Mutational analysis of a nanobody against a DUF4417 protein

The target was a DUF4417 domain-containing protein from Veillonellaceae, with the sequence: MNLWNMTNDRRTYLNLQYGRFHGVGKYDIPELKRQKIKLPEKWIGFNEVNTYKGECTQTGVHFFLDDYQFERIWNRPTVYVKQLSKFSLVATPDFSLYSDYPVAMQIWNHYRKQWLGTYWQTYGISVIPTVSWSNKNSFLWFFDGVPKDSPVILSTVGLGNNREAWKAFYEGWNAMKRCCHPSEVLIYKGKKSILFSRSR

The starting nanobody, numbered sequentially along its chain, was: QVQLQESGGGLVQPGGSLRLSCAASGSLSSLIAMGWYRQPPGKQREWVATITTKGRTNYADSVKGRFAISRDNAKNTVYLQMNDLKPEDTAVYYCNALTSRSLSWGQGTQVTVSS

The predicted pose of the binder on its target:
Amino acid sequence: MNLWNMTNDRRTYLNLQYGRFHGVGKYDIPELKRQKIKLPEKWIGFNEVNTYKGECTQTGVHFFLDDYQFERIWNRPTVYVKQLSKFSLVATPDFSLYSDYPVAMQIWNHYRKQWLGTYWQTYGISVIPTVSWSNKNSFLWFFDGVPKDSPVILSTVGLGNNREAWKAFYEGWNAMKRCCHPSEVLIYKGKKSILFSRSR
Amino acid sequence: QVQLQESGGGLVQPGGSLRLSCAASGSLSSLIAMGWYRQPPGKQREWVATITTKGRTNYADSVKGRFAISRDNAKNTVYLQMNDLKPEDTAVYYCNALTSRSLSWGQGTQVTVSS
């Protein structure tokens, strides 16, 4: 084998320079390690981490924000490790799974969130997986890399009175319960109430 | 800037052991963590182990129980003790150091596990 070929694969813009983590499923999705997680009562959005003046060690960070408010974390993952490590729990980013987008882009967004979560775990950051879904086809791959019998976090913001949205939500909810058997489900209900409801 | 010098690579038989060293110098006041990655032949670089400045260690599942990362604070040196080596552990091993502003890499040391 030519040692020169082993050292010349320098793909630096897709985070491959930081390595590749153990993957599962058809699309080699990074698998989050199961952790003993203490669920904080206080939560802030990623957009507030640099200005937050409260007790970081008793506070969680969520990503229920518009994607543009956190895309930089994928582009420069090393920059945020120190700041995120101050918090007791960090949710994986909520990269959108739009059902009308190409499936490859939806799978890519799931890969990115799982990669970031596993990356943070290498630095000892406690991570809770953010779960969501687009349509029934996403059930084939979306729960890949989500640890079983562990807490998950999700959002019901945006469902409103839309009957079709609630139908899709319940189909994914049932698939998630069947696949992951979560120990707790934290539900983000919106900015006005940052109270997370626990529901098993 | 952080400079990293790896050593300790070589050829070893399956079941054998090696100890890699990575000496760090330069601007270390904002150091967060040091770690080891490896690049197997024809594959992408993959994470192996990390140690934080507070001594917390984390390992990839493929090496857990066989590899141990440690740090000598006085010498700013990180070690990777590799036991029960297997052919799939064959790779170039890279040390890295994460500071608050940057990530630095060593040039790598070859580990070959072969009968």
């Amino acid at each position: 084998m030519n040692l020169w070929n082993m050292t010349n694969d320098r793909r630096t813009y897709l985070n491959l320079q930081y390595g590749r983590f153990h993957g599962v499923g058809k699309y080699d999705i990074p698998e989050l390690k199961r952790q003993k997680i203490k669920l904080p009562e206080k939560w802030i959005g990623f957009n507030e981490v640099n200005t937050y003046k409260g007790e970081c060690t008793q506070t969680g960070v969520h990503f229920f924000l518009d994607d543009y408010q956190f895309e930089r974390i994928w582009n420069r993952p090393t920059v945020y490790v120190k700041q995120l490590s101050k918090f007791s729990l960090v949710a994986t980013p909520d990269f959108s799974l739009y059902s009308d987008y190409p499936v490859a882009m939806q799978i890519w967004n799931h890969y990115r969130k799982q990669w970031l979560g596993t990356y943070w775990q290498t630095y000892g950051i406690s991570v809770i997986p953010t779960v969501s879904w687009s349509n029934k086809n996403s059930f084939l791959w979306f729960f890949d890399g989500v640890p079983k019998d562990s807490p998950v976090i999700l959002s019901t913001v945006g469902l409103g009175n839309n009957r079709e949205a609630w139908k899709a939500f319940y189909e994914g909810w049932n698939a998630m319960k069947r696949c992951c058997h979560p120990s707790e489900v934290l539900i983000y209900k919106g900015k006005k109430s940052i109270l997370f409801s626990r529901s098993r | 800037q952080v400079q990293l010098q790896e050593s300790g690579g070589g050829l070893v038989q399956p079941g054998g052991s090696l100890r890699l060293s990575c000496a760090a110098s330069g601007s270390l006041s904002s150091l967060i963590a040091m770690g080891w990655y490896r690049q197997p032949p024809g594959k992408q670089r993959e994470w192996v182990a990390t140690i934080t400045t507070k001594g917390r260690t984390n390992y990839a599942d493929s090496v857990k129980g066989r590899f141990a990362i440690s740090r000598d604070n006085a010498k700013n040196t990180v070690y990777l003790q590799m036991n029960d080596l297997k052919p799939e552990d064959t790779a170039v091993y890279y040390c890295n150091a994460l500071t608050s502003r940057s990530l630095s890499w060593g040039q790598g040391t070859q580990v070959t596990v072969s009968s």

All structures and all changes in binding came from computation, and none was measured.

The mutant Thr50→Asp/Tyr59→Ser scored far below the starting design, which served as the initial reference. In CDR2, Thr50 had hydrogen-bonded to the backbone of target Thr122 and packed against that residue and Tyr123, while the backbone of Tyr59 had bonded to target Lys33. The mutant could not be placed reliably on the target. Burying a carboxylate at position 50 may have been costly, although the two mutations were not separated.

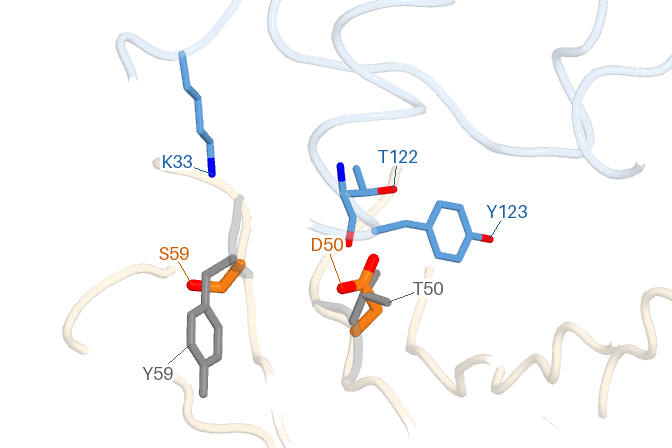
Thr50→Asp/Tyr59→Ser superposed on the reference pose near Lys33, Thr122 and Tyr123, with old side chains in gray, new ones in orange and target residues in blue. The close-ups each come from a single predicted structure, whose polar contacts are dashed; a bond that most other predictions lack is treated as absent in the text.

Leu98→Ile, in CDR3, was predicted to be severely damaging. The leucine had rested against Thr78, Val81 and Tyr123 on the target's helices, and with isoleucine no dependable complex was obtained. Because these side chains are isomers, the site probably required a particular shape, with branching farther from the backbone.

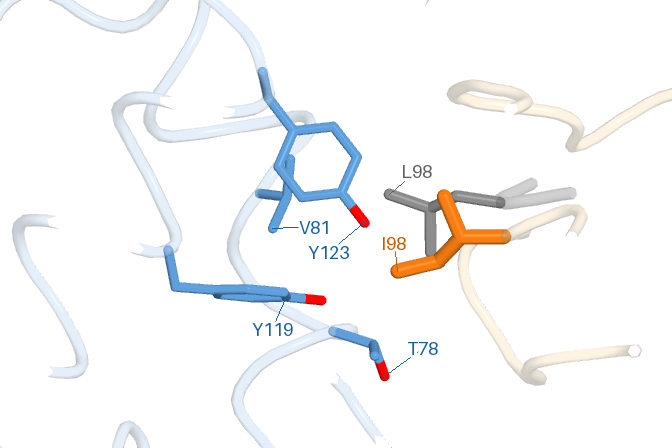
Leu98→Ile beside target Thr78, Val81, Tyr119 and Tyr123.

Ile32→Val, in CDR1, was predicted to strengthen binding and became the reference. Both side chains packed against target Lys82, whose long hydrocarbon stem offers a nonpolar surface. Valine may have fitted more comfortably with one carbon fewer, but the contacts themselves showed no difference.

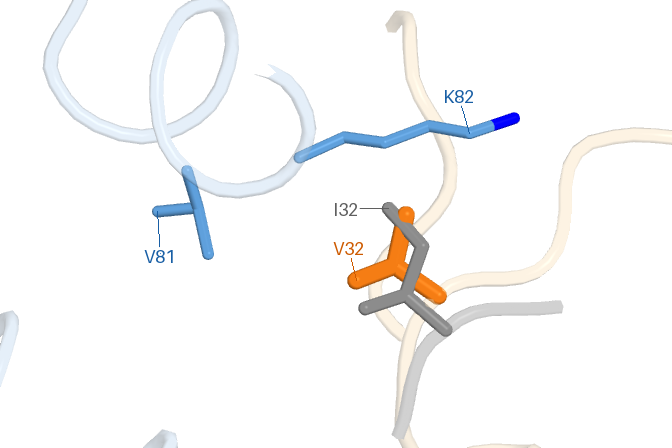
Ile32→Val beside target Val81 and Lys82.

Val32→Ala was computed to be unfavorable. Alanine still touched target Lys82, but elsewhere the binder's Arg56 lost its packing against target Gly124. A lone methyl group presumably filled the site less well, so valine was retained.

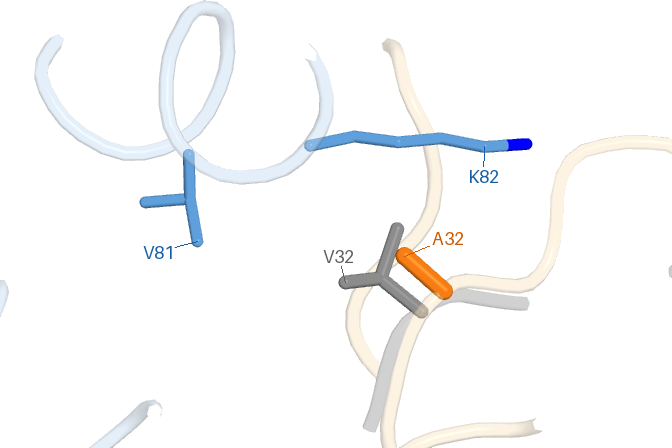
Val32→Ala beside target Val81 and Lys82.

The CDR2 mutant Asn58→Val was predicted to bind more tightly and was adopted as the reference. Both residues only grazed the target from Gln121 to Gly124. The binder's Thr50 stopped packing against target Thr122, while its Lys64 was no longer close to the similarly charged target Lys33. These small changes did not clearly account for the gain.

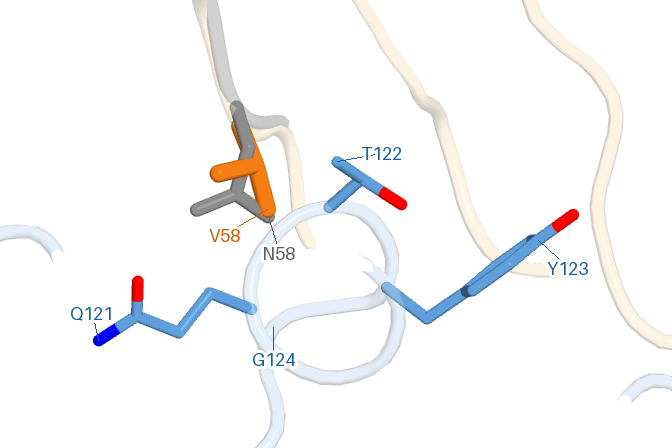
Asn58→Val beside target Gln121, Thr122, Tyr123 and Gly124.

Val58→Leu/Leu98→Ile/Ser100→Arg/Leu103→Tyr scored far below the reference. No credible binding mode emerged. In CDR3, arginine added positive charge where Ser100 had brushed target Val79 and Lys82, and tyrosine added bulk where Leu103 had packed against target Tyr18. However, Leu98→Ile had been damaging alone and could have sufficed here.

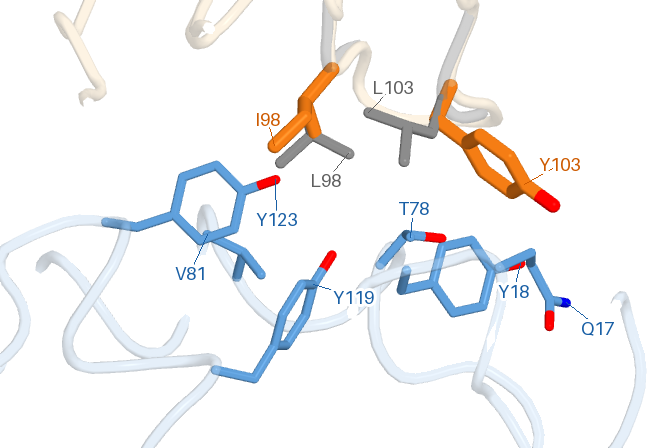
Leu103→Tyr and Leu98→Ile superposed on the reference pose near target Tyr18, Thr78, Val81 and Tyr123.

For Val32→Leu/Thr52→Asn/Tyr59→Phe/Leu98→Ala, binding was predicted to weaken greatly. The position of the nanobody became uncertain. Thr52 had only skimmed target Tyr123, and Tyr59 made no persistent contact in this reference. The likelier causes were therefore the larger residue against target Lys82 and the removal of most of the Leu98 side chain, though neither was isolated.

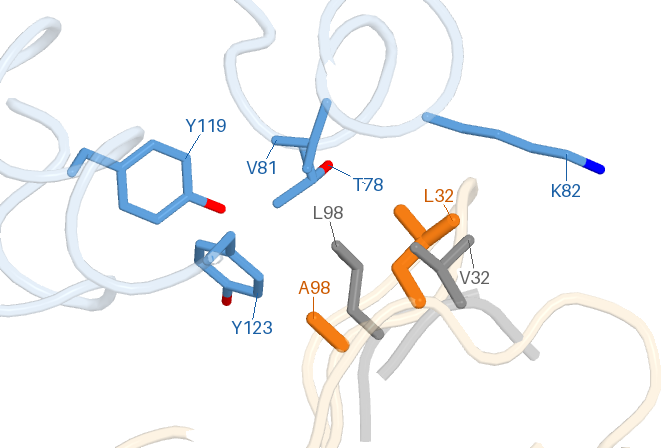
Leu98→Ala and Val32→Leu near target Thr78, Val81, Lys82 and Tyr123.

Ala33→Leu, in CDR1, was computed to be highly unfavorable. Alanine had lain directly against target Tyr123, and the leucine mutant had no well-defined placement. This suggested that the aromatic ring left room for little more than a methyl group.

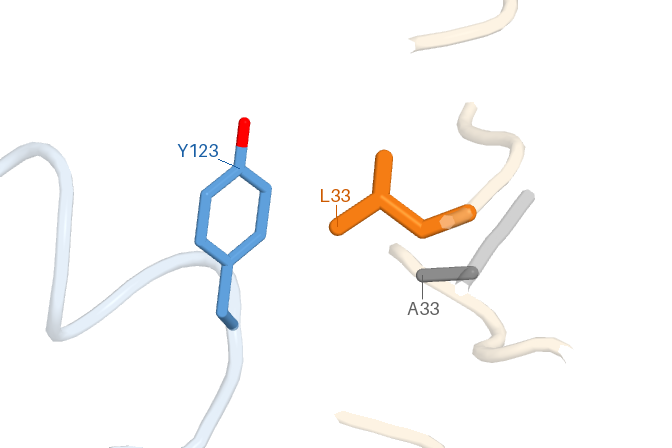
Ala33→Leu beside target Tyr123.

Arg56→Gln, in CDR2, was predicted to be tolerated, scoring about level with the reference, which was kept. Like arginine, glutamine packed against target Gly124 and hydrogen-bonded to its backbone. A positive charge thus appeared unnecessary, since a neutral polar side chain could do the same work.

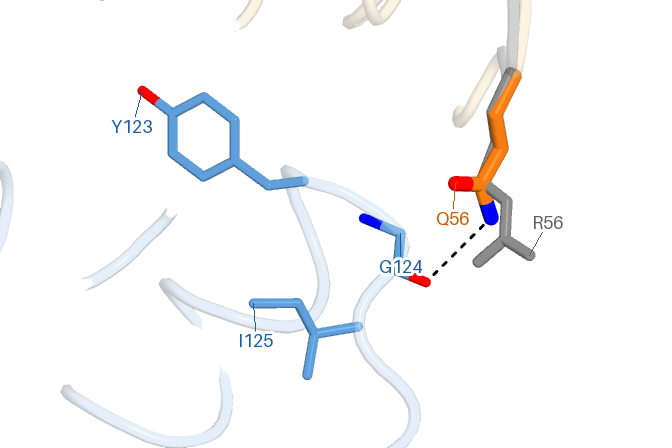
Arg56→Gln beside target Tyr123, Gly124 and Ile125.

The mutant Val58→Ser/Leu98→Ile was predicted to bind far more weakly. As with the other designs containing Ile98, no reliable complex was found. Disturbed packing against target Thr78, Val81 and Tyr123 was again the probable cause, obscuring any effect of serine at the lightly engaged position 58.

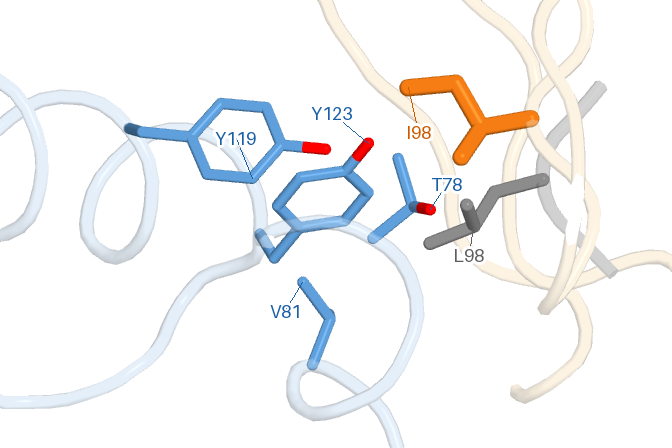
Leu98→Ile near target Thr78, Val81, Tyr119 and Tyr123.

Ser100→Tyr scored below the reference. Where serine had made only glancing contact, tyrosine both packed against target Lys82 and hydrogen-bonded to it. The binder's Lys64 also returned to the vicinity of target Lys33. The contacts gave no clear reason for the decline, but they showed that added interactions need not improve a prediction.

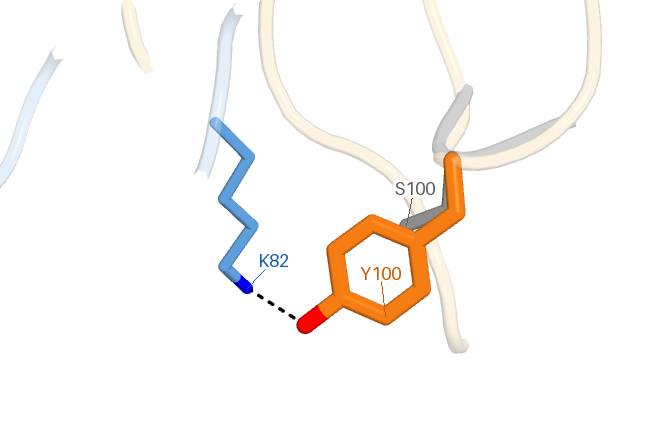
Ser100→Tyr beside target Lys82.

Ala33→Trp/Thr50→Met/Thr52→Trp/Ser100→Gln was predicted to be very damaging. The model did not settle on a binding mode. The binder's Ala33, Thr50 and Thr52 all bordered target Tyr123, so enlarging them together probably crowded that ring, in keeping with Ala33→Leu. Methionine also lacked the hydroxyl with which threonine could bond to the backbone of target Thr122.

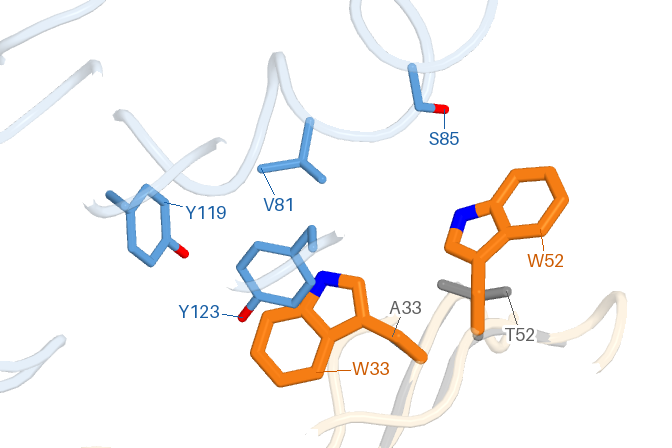
Ala33→Trp and Thr52→Trp superposed on the reference pose near target Val81, Ser85, Tyr119 and Tyr123.

Val32→Ser was predicted to weaken binding greatly. Serine remained in contact with target Lys82, and the binder's Lys64 again approached target Lys33. The loss exceeded that with alanine, suggesting that polarity at position 32 carried a cost beyond that of small size.

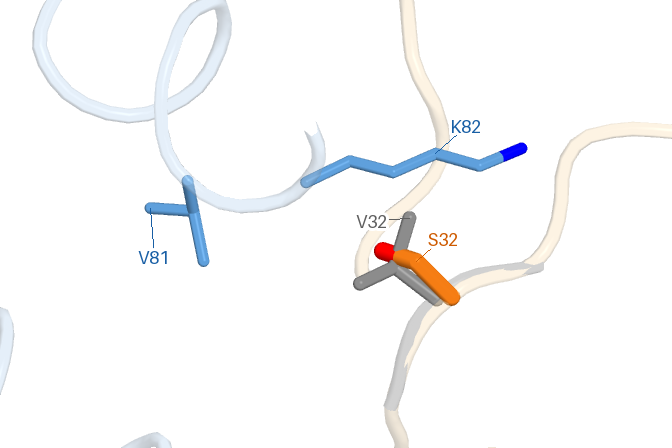
Val32→Ser beside target Val81 and Lys82.

Arg56→Lys/Ser100→Asp was computed to be favorable and replaced the reference. Lys56 preserved the packing and the hydrogen bond at target Gly124, while Asp100 turned a marginal contact into a salt bridge with target Lys82. This charge pairing was a plausible source of the gain, although aspartate was not tested alone. The binder's Lys64 lay near target Lys33 here too, so that proximity did not preclude improvement.

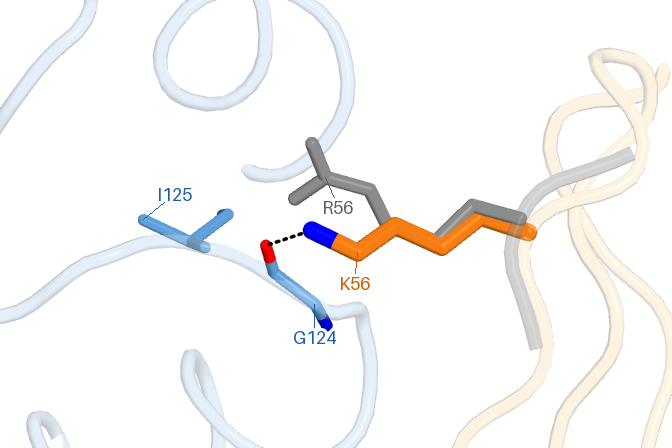
Arg56→Lys beside target Gly124 and Ile125.

Leu28→Ile/Thr53→Val/Lys56→Ile/Val58→Thr left predicted binding essentially unchanged and was not carried forward. Positions 28 in CDR1 and 53 in CDR2 had no lasting target contact before or after. Ile56 lost the hydrogen bond to target Gly124 and scarcely reached it, whereas Thr58 packed against target Thr122 and bonded to its backbone. The loss and the gain may have offset each other.

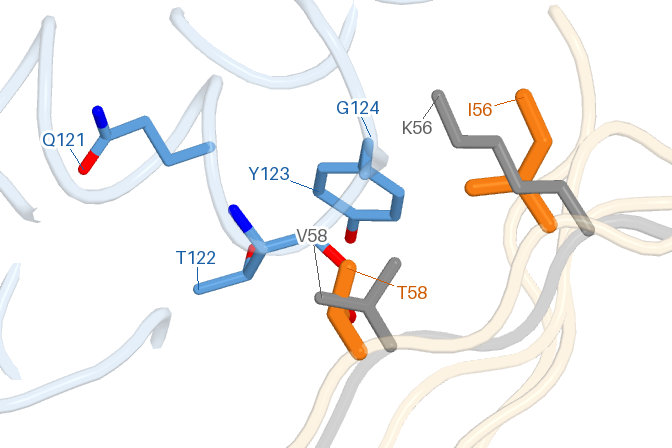
Val58→Thr and Lys56→Ile near target Gln121, Thr122, Tyr123 and Gly124.

Leu28→Val/Thr53→Gly/Thr99→Lys/Arg101→Lys was predicted to be advantageous and became the reference. Positions 28 and 53 stayed clear of the target, and in CDR3 position 99 gave up its faint contact with target Thr78. Whereas Arg101 had only brushed Thr78, Lys101 bonded to it through the backbone and packed against target Val79. The nanobody also shifted: its framework Arg45 gained a backbone-to-backbone hydrogen bond with target Arg20, Thr50 regained packing against target Thr122, and Leu103 took over from Leu98 against target Thr78. The benefit may have come from this reseating, which could not be assigned to one mutation.

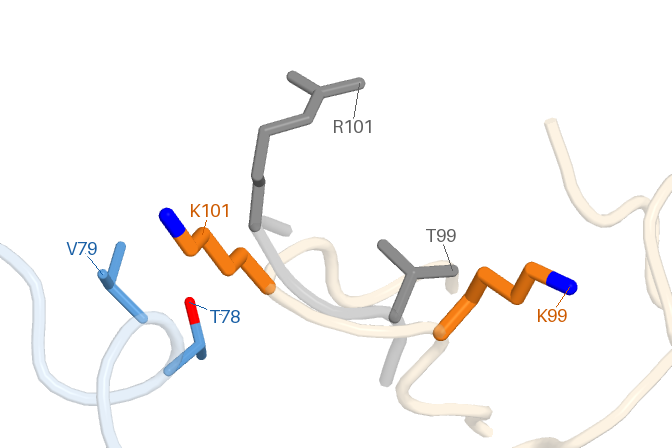
Arg101→Lys and Thr99→Lys near target Thr78 and Val79.

Val32→Asp scored far below the reference. Valine had packed against target Lys82, but the aspartate mutant yielded no trustworthy complex, despite offering the opposite charge. Position 32 probably faced the nonpolar stem of the lysine, where a carboxylate would shed water without adequate compensation.

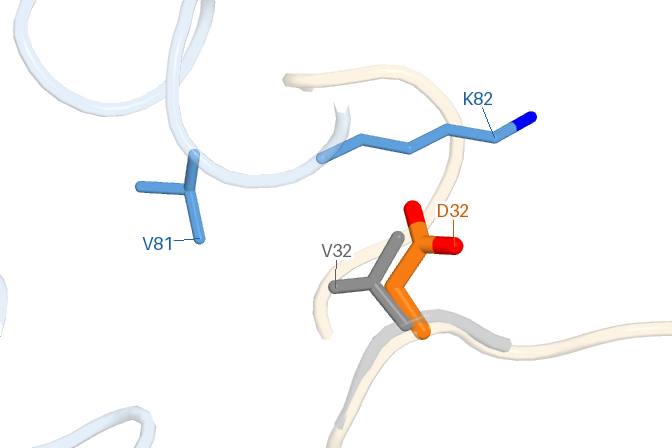
Val32→Asp superposed on the reference pose near target Val81 and Lys82.

Thr50→Tyr/Lys56→Tyr/Tyr59→Gln/Lys101→Trp was computed to be strongly unfavorable. Its placement was unresolved. The replaced residues had hydrogen-bonded to target Thr122, Gly124, Lys33 and Thr78, respectively. Aromatic rings may have been too bulky at these sites, particularly at the closely packed position 50, but their individual effects remained unknown.

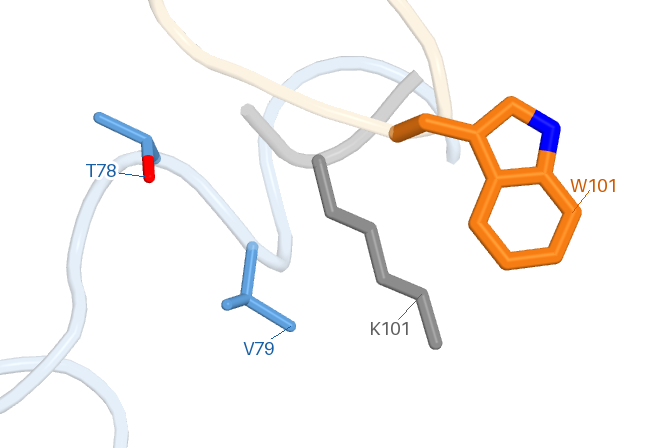
Lys101→Trp superposed on the reference pose near target Thr78 and Val79.

The best design overall carried Leu28→Val/Ile32→Val/Thr53→Gly/Arg56→Lys/Asn58→Val/Thr99→Lys/Ser100→Asp/Arg101→Lys. It scored far above the starting nanobody, and its interface was predicted with confidence. Its sequence was: QVQLQESGGGLVQPGGSLRLSCAASGSVSSLVAMGWYRQPPGKQREWVATITGKGKTVYADSVKGRFAISRDNAKNTVYLQMNDLKPEDTAVYYCNALKDKSLSWGQGTQVTVSS

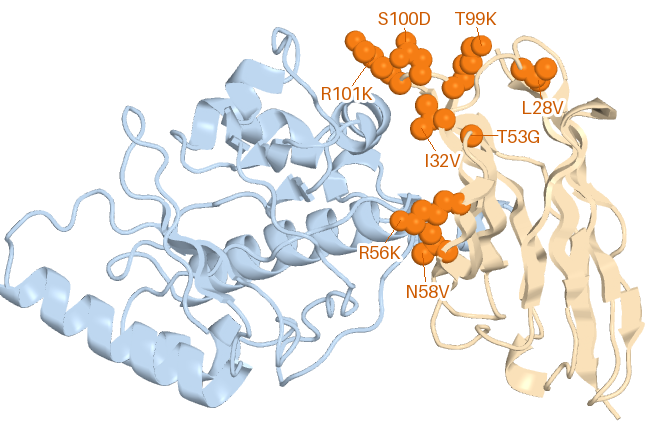
The final complex, with the target in pale blue, the binder in pale orange and side chains that differ from the start as orange spheres.

Taken together, the predictions favored a close fit around target Val81, Lys82 and Tyr123, supplied by leucine at binder position 98, alanine at 33 and valine at 32. Threonine at 50 suited the backbone of target Thr122, although it was replaced only in combinations, and position 56 accepted several long hydrogen-bond donors beside target Gly124. The better-scoring combinations placed aspartate at 100 against target Lys82 and lysine at 101 against target Thr78 and Val79. Around this core, the binder's Leu103 and Tyr37 packed against target Tyr18, Trp47 against Thr122, and Gln44 against Arg20, while Arg45 bonded to the Arg20 backbone and Asp61 paired with Lys33; the framework residues among these were never varied. The predictions disfavored isoleucine at 98, added bulk around target Tyr123, tyrosine at 100, and a polar, acidic or undersized side chain at 32.